Q: The target is a DUF4404 domain-containing protein from Streptomyces: MPNRPAGDHLEGLRARVAAGGEHGLTPAEHEELQRLLDRAGRDGARDDPGLAESLEEAALRFEARHPSVSAALRTVGVNLANLGI

The starting minibinder is: MSERERRIRTLSAQFQALAEEYIGILERQGLEESAEEVREIKEKLEEAEEEEDMLYYIEQLNDLLYEALDEIIEAEASS

Computed backbone of the complex, before any changes:
């Protein structure tokens, strides 16, 4: 059964991203992350074409300077792969 | 091998790789107890041979990784 608390953790991550602009995220990065997390939180996200790829691409971009963000994006992506079937 | 079994094994490998990434972050932040908890469940998943056991440890690991993420975020906010 999918982990339904994922929605609660997504909300926590959104709050962290919203607050994190003072901690090294550019406005463009911040907006990109919010858009990705909003996509991932929608009903039907598991059927969203390209979302999983977009999450991994973003995870790679953030990996060096923002490892917690990168890990969070990959966690979301793996959970979508688990549920998108 | 059935399609279902193939998907579960692929998912197992994905969670194992994800767990390894989290362990690295946790260790770098000095969160050694959390890193060991993740490592223990990752190892049980690696050793699982039956589909039911794999799914059980995938679920346990998923929950643990979200808890670990909360700890990582909190530690970053405190530094």
């Amino acid at each position: 059964m999918p982990n339904r608390p994922a929605g609660d953790h997504l909300e926590g991550l959104r709050a962290r991203v919203a607050a994190g602009g003072e901690h090294g995220l550019t406005p463009a990065e911040h907006e990109e992350l919010q858009r990705l997390l909003d996509r991932a939180g929608r009903d039907g996200a598991r059927d969203d074409p390209g979302l999983a790829e977009s999450l991994e691409e973003a995870a790679l971009r953030f990996e060096a300077r923002h490892p917690s963000v990168s890990a969070a994006l990959r966690t979301v992506g793996v959970n979508l792969a688990n549920l998108g079937i | 091998m059935s399609e279902r079994e193939r998907r579960i094994r692929t998912l197992s490998a994905q969670f194992q790789a994800l767990a390894e990434e989290y362990i690295g972050i946790l260790e770098r932040q000095g969160l050694e107890e959390s890193a060991e908890e993740v490592r223990e469940i990752k190892e049980k998943l690696e050793e699982a041979e039956e589909e039911e056991d794999m799914l059980y440890y995938i679920e346990q690991l998923n929950d643990l990784l979200y808890e670990a993420l909360d700890e990582i975020i909190e530690a970053e906010a405190s530094s």

Where do they meet?

A: Binder helices 1 and 3 lie against a mostly helical target surface, around His9 to Arg16 and Pro67 to Ile85. All structures and outcomes here are computed, so real binding may differ. Each mutant is compared with the template, the best design so far.

Q: If we make I8V and I25L in the binder, do we lose affinity?

A: No, we are predicted to gain it, and this becomes the template. Both sit in helix 1. Position 8 makes no steady contact either way, and Leu25 rests on target Pro67 as isoleucine did. Leucine generally suits helices better, but the contacts don't explain the gain.

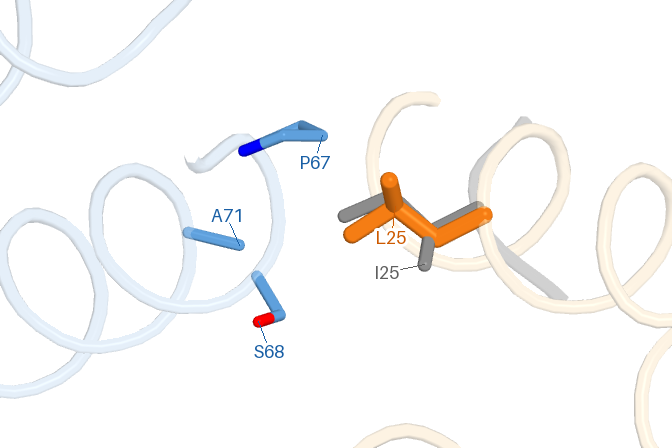
I25L near target Pro67, Ser68 and Ala71, with the old side chain gray, the new one orange and target residues blue. In every panel, a dashed line is a polar contact in that particular model; only those that persist from model to model count as bonds in the text.

Q: Would E76M hurt how this binder sticks?

A: Yes, it's predicted to hurt. Glu76, in helix 3, hydrogen-bonds to target Ser68. Methionine only grazes that serine, so the lost bond is the likely cost.

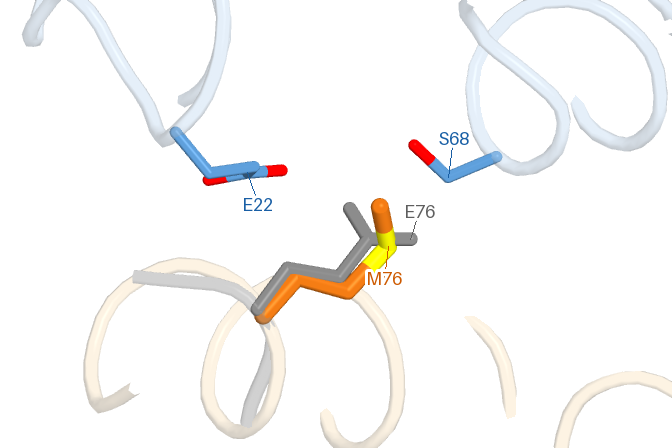
E76M beside target Glu22 and Ser68.

Q: What happens to affinity with L25V and E59A?

A: Predicted affinity falls. The shorter Val25 still meets target Pro67, while Ala59 in helix 3 brushes the target's N-terminus, where glutamate had no steady contact. Some packing even appears elsewhere, leaving the cause unclear.

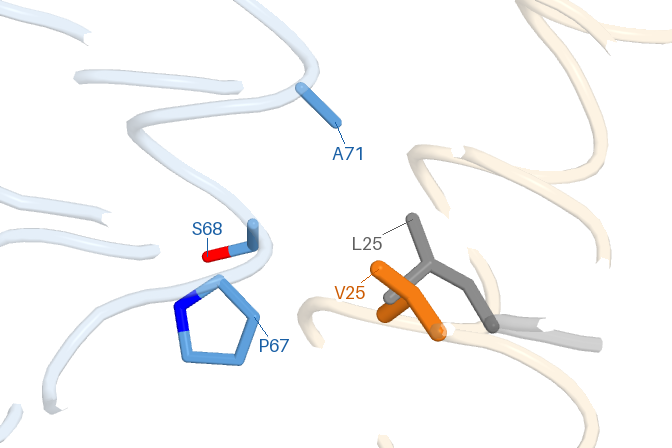
L25V near target Pro67, Ser68 and Ala71.

Q: Before I order Q14G with E59M, does it hurt binding?

A: Yes, modelled binding suffers. Gln14 in helix 1 lies against target Val78, which glycine hardly reaches, and Met59 only skims target Pro2. Glycine may also loosen the helix.

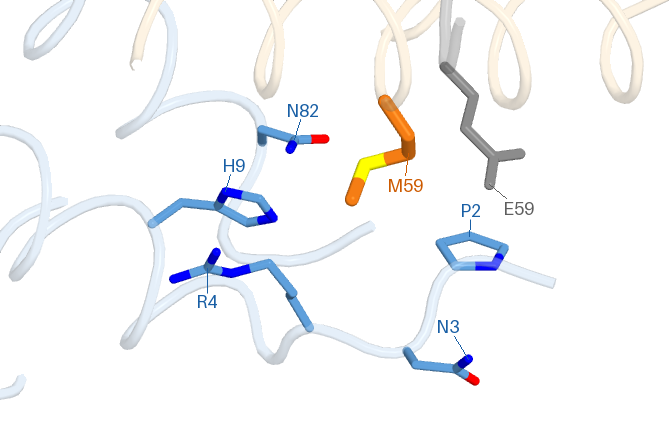
E59M with target Pro2, Asn3, Arg4, His9 and Asn82.

Q: Might I73M be expected to bind more poorly?

A: No, better binding is expected, and it becomes the template. In helix 3, Ile73 leans on target Arg16 alone. The longer, flexible methionine also reaches target Leu13, Glu22, Ser68 and Val69, probably filling the space more fully. Binder Leu69 gains target Leu13, and binder Tyr22 adds a hydrogen bond to target Ala71's backbone.

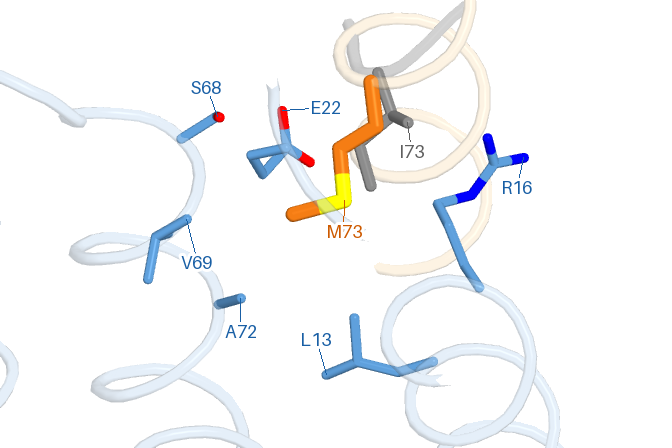
I73M among target Leu13, Arg16, Glu22, Ser68 and Val69.

Q: On this template, is binding better after E76M, or not?

A: Not better; it's predicted to be worse again. Methionine removes a like charge near target Glu22 but gives up the hydrogen bond to target Ser68, which apparently matters more.

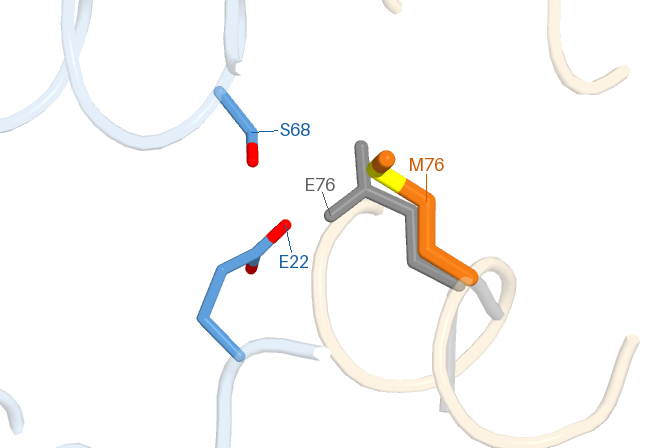
E76M next to target Glu22 and Ser68.

Q: If we make Y22I and L69V, do we lose affinity?

A: Yes, predicted affinity falls sharply, and the binder shifts pose. Tyr22 in helix 1 had contacted target Ala71 and hydrogen-bonded to target Thr75; Leu69 in helix 3 had covered target Leu13 and Ala72. The smaller replacements land on target Val69 and Phe62, respectively. Either could be responsible.

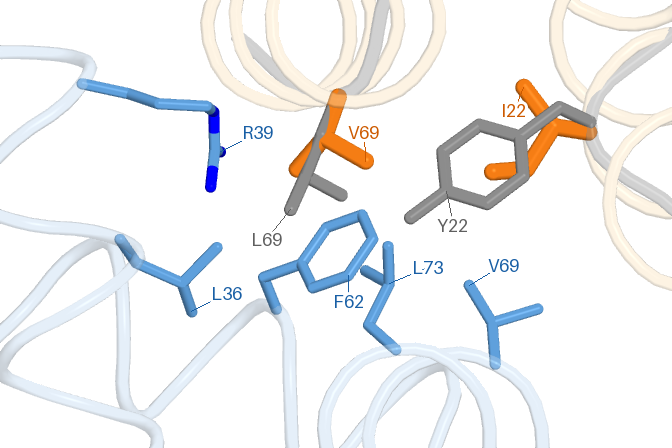
L69V and Y22I, with the old binder laid onto the new pose, near target Phe62, Val69 and Leu73.

Q: Would L18A with M73L hurt?

A: Yes, it's predicted to hurt badly. Leu18 in helix 1 spans target Arg74, Thr75 and Val78, and alanine holds none of them. Leu73 keeps only target Arg16. Both helices lose packing, which plausibly explains the large drop.

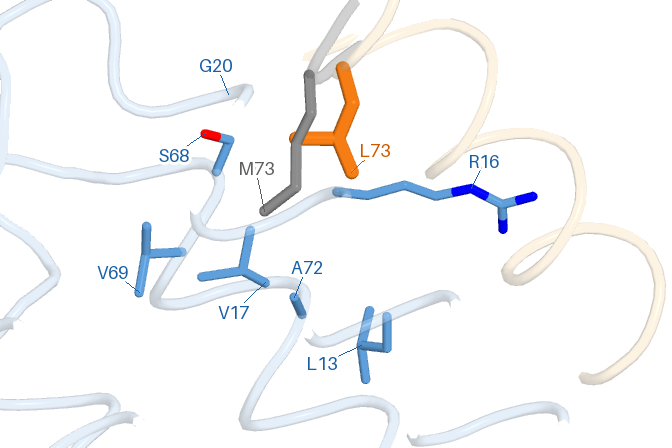
M73L near target Leu13, Arg16, Ser68 and Val69.

Q: What happens with L69F and E74K?

A: Computed affinity drops. The bulkier Phe69 adds target Gly12 and Arg16 to its contacts, but binder Met73 loses target Leu13, perhaps through crowding. Lys74, also in helix 3, replaces a salt bridge to target Arg16 with a like charge.

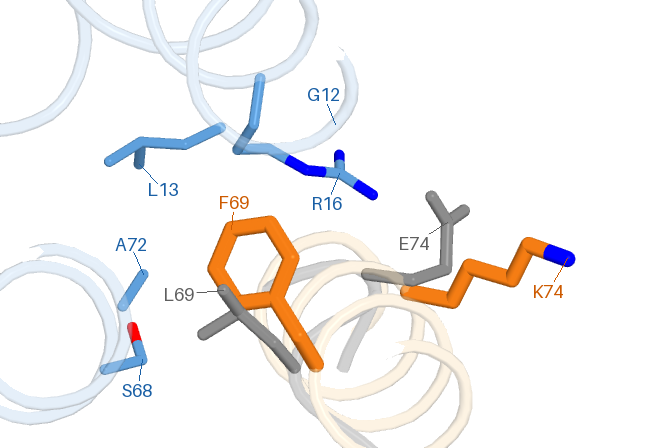
L69F and E74K near target Gly12, Leu13, Arg16 and Ala72.

Q: Before I order D63L with E76N, does it hurt binding?

A: Yes, binding is expected to suffer. Asn76 preserves the hydrogen bond to target Ser68, but leucine cannot replace the one from Asp63, in helix 3, to target His9. Binder Asp70 also loses its salt bridge to target Arg16. Those polar losses may be the reason.

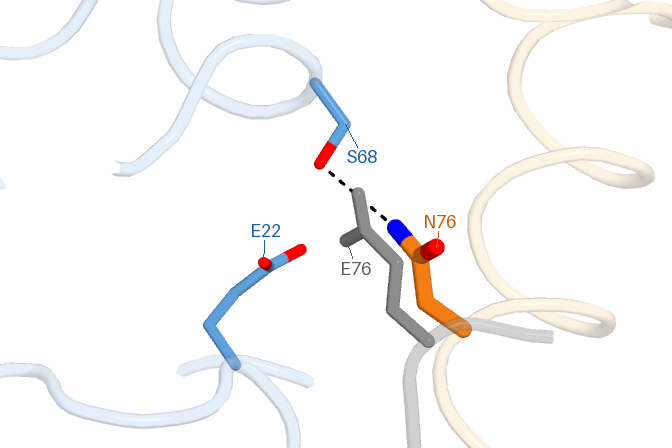
E76N beside target Glu22 and Ser68.

Q: Might Y22L with D70N bind more poorly?

A: Yes, much poorer binding is expected, and no reliable placement emerges. Leucine lacks tyrosine's hydroxyl for target Thr75, and asparagine lacks the charge that pairs with target Arg16. Their separate effects are unknown.

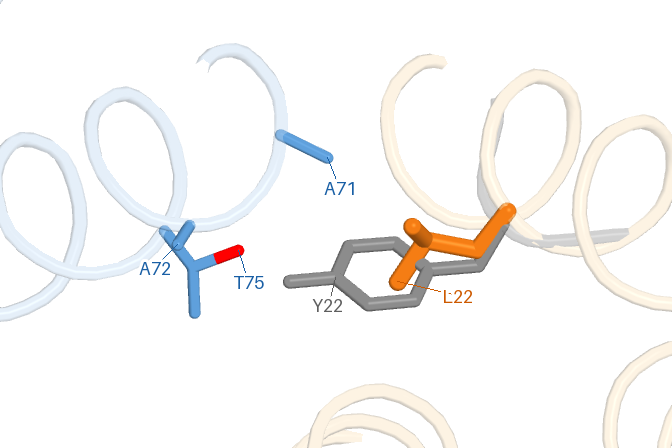
Y22L, laid onto the template's pose, near target Ala71, Ala72 and Thr75.

Q: Is binding better after R28M and E59V, or not?

A: It's predicted to be far worse. Arg28 in helix 1 only brushes target Pro67, and Glu59 the target's N-terminus. Yet the binder moves, putting Val59 on target Leu36 and leaving Met28 without steady contact. Such light original contacts don't explain the shift.

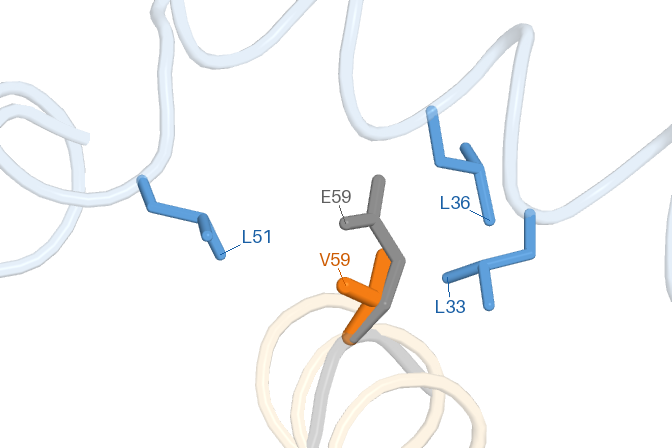
E59V, with the old binder laid onto the new pose, near target Leu33, Leu36 and Leu51.

Q: If we make Y22N and Y66L, do we lose affinity?

A: Yes, a large loss is predicted. The short Asn22 scarcely reaches target Ala71 and misses the bond to target Thr75. Leu66 in helix 3 retains tyrosine's contacts with target His9 and Thr75. That points toward position 22, though both aromatic rings go at once.

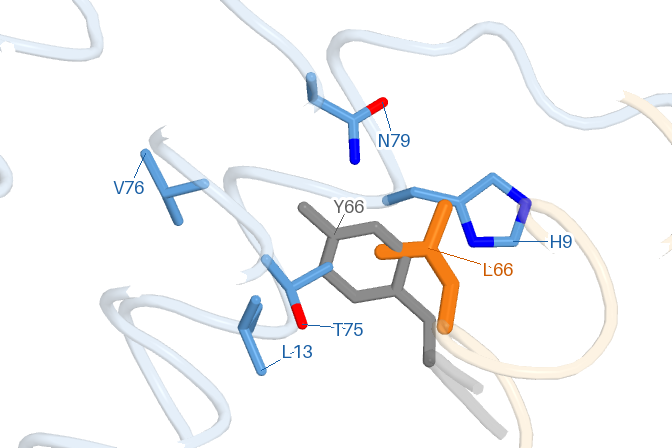
Y66L near target His9, Leu13, Thr75 and Asn79.

Q: Would Q14I with Y66I hurt?

A: Yes, severely by prediction, and the model cannot place the binder with confidence. Gln14 had touched target Val78, and Tyr66 target His9 and Thr75. Isoleucine, branched close to the backbone, may fit either spot poorly.

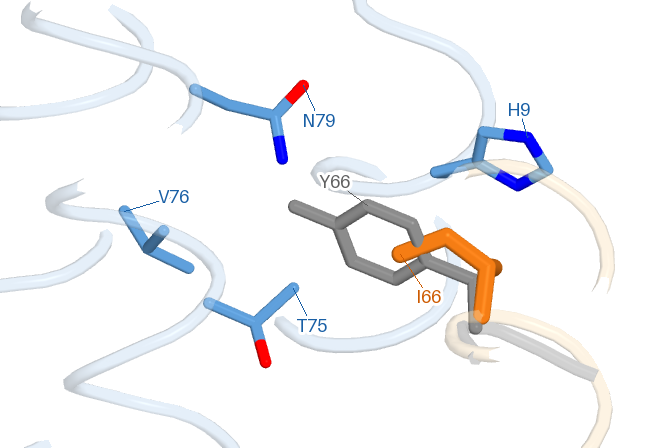
Y66I, laid onto the template's pose, near target His9, Thr75, Val76 and Asn79.

Q: What happens with A13K and Y66W?

A: Predicted affinity rises, and both carry into the template. Position 13, in helix 1, has no steady contact before or after. Trp66 keeps target His9 and Thr75, adds target Leu13 and Asn79, and hydrogen-bonds to that asparagine. The larger ring is the likelier contributor, although it isn't tested alone and binder Asp63 loses its bond to target His9.

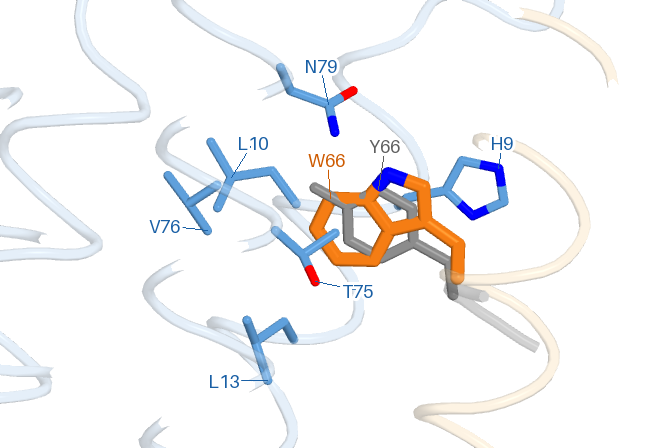
Y66W among target His9, Leu10, Leu13, Thr75, Val76 and Asn79.

Q: Before I order F15S with Y22K, does it hurt binding?

A: Yes, modelled binding weakens. Serine in helix 1 gives up most of Phe15's contact with target Val78. Lys22 still hydrogen-bonds to target Thr75 but leaves target Ala71, suggesting that tyrosine's ring matters too. Binder Asn62 and Trp66 also lose their bonds to target Asn79.

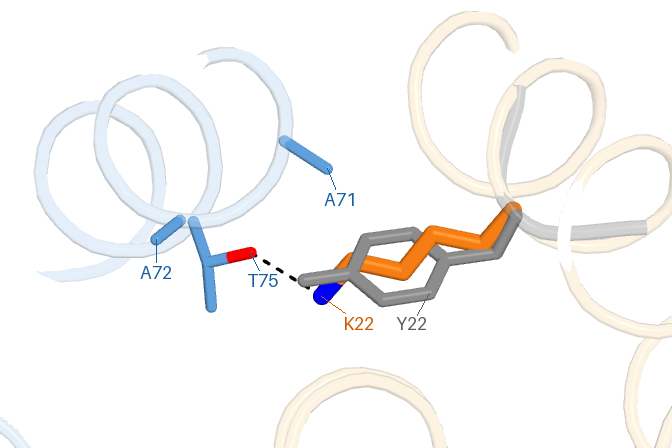
Y22K beside target Ala71, Ala72 and Thr75.

Q: Might R7S with I58W bind more poorly?

A: Yes, poorer binding is expected. Ser7 in helix 1 drops arginine's faint contact with target Gly84 and Ile85. Trp58 in helix 3 settles against target Asn82, which isoleucine only grazed, but binder Trp66 loses its bond to target Asn79, possibly a poor trade.

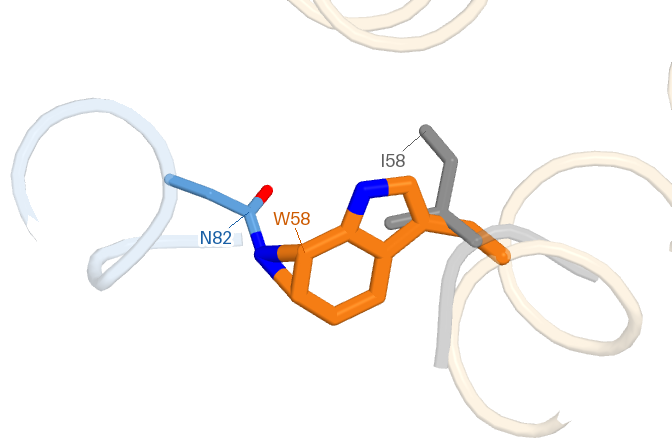
I58W beside target Asn82.

Q: Which design comes out best?

A: The one carrying I8V, A13K, I25L, Y66W and I73M, predicted to bind far better than the start, with a confidently modelled interface: MSERERRVRTLSKQFQALAEEYIGLLERQGLEESAEEVREIKEKLEEAEEEEDMLYYIEQLNDLLWEALDEIMEAEASS

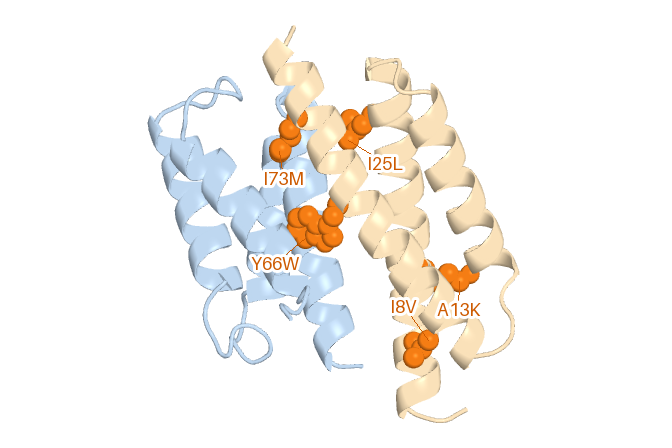
The final complex, with the target pale blue, the binder pale orange and the changed side chains as orange spheres.

Q: What does this target want from a binder?

A: The predictions favor broad hydrophobic packing with well-placed polar partners. On binder helix 1, that means Leu11, Phe15 and Leu18 along the target from Arg74 to Ile85, Leu25 on target Pro67, and Tyr22 covering target Ala71 while bonding to Thr75.

On helix 3, they favor a large aromatic at 66 that can bond to target Asn79, leucine at 69, and a long, flexible methionine at 73 reaching target Leu13 and Arg16. Around these, binder Asn62 bonds to target Asn79, Glu74 pairs with target Arg16, and Glu76 bonds to target Ser68.

They disfavor shrinking the main packing residues, replacing Tyr22, removing acids near target Arg16, and trading hydrogen-bonding groups for nonpolar ones. Most of that evidence comes from paired mutations; only the gain from I73M and the cost of E76M are isolated.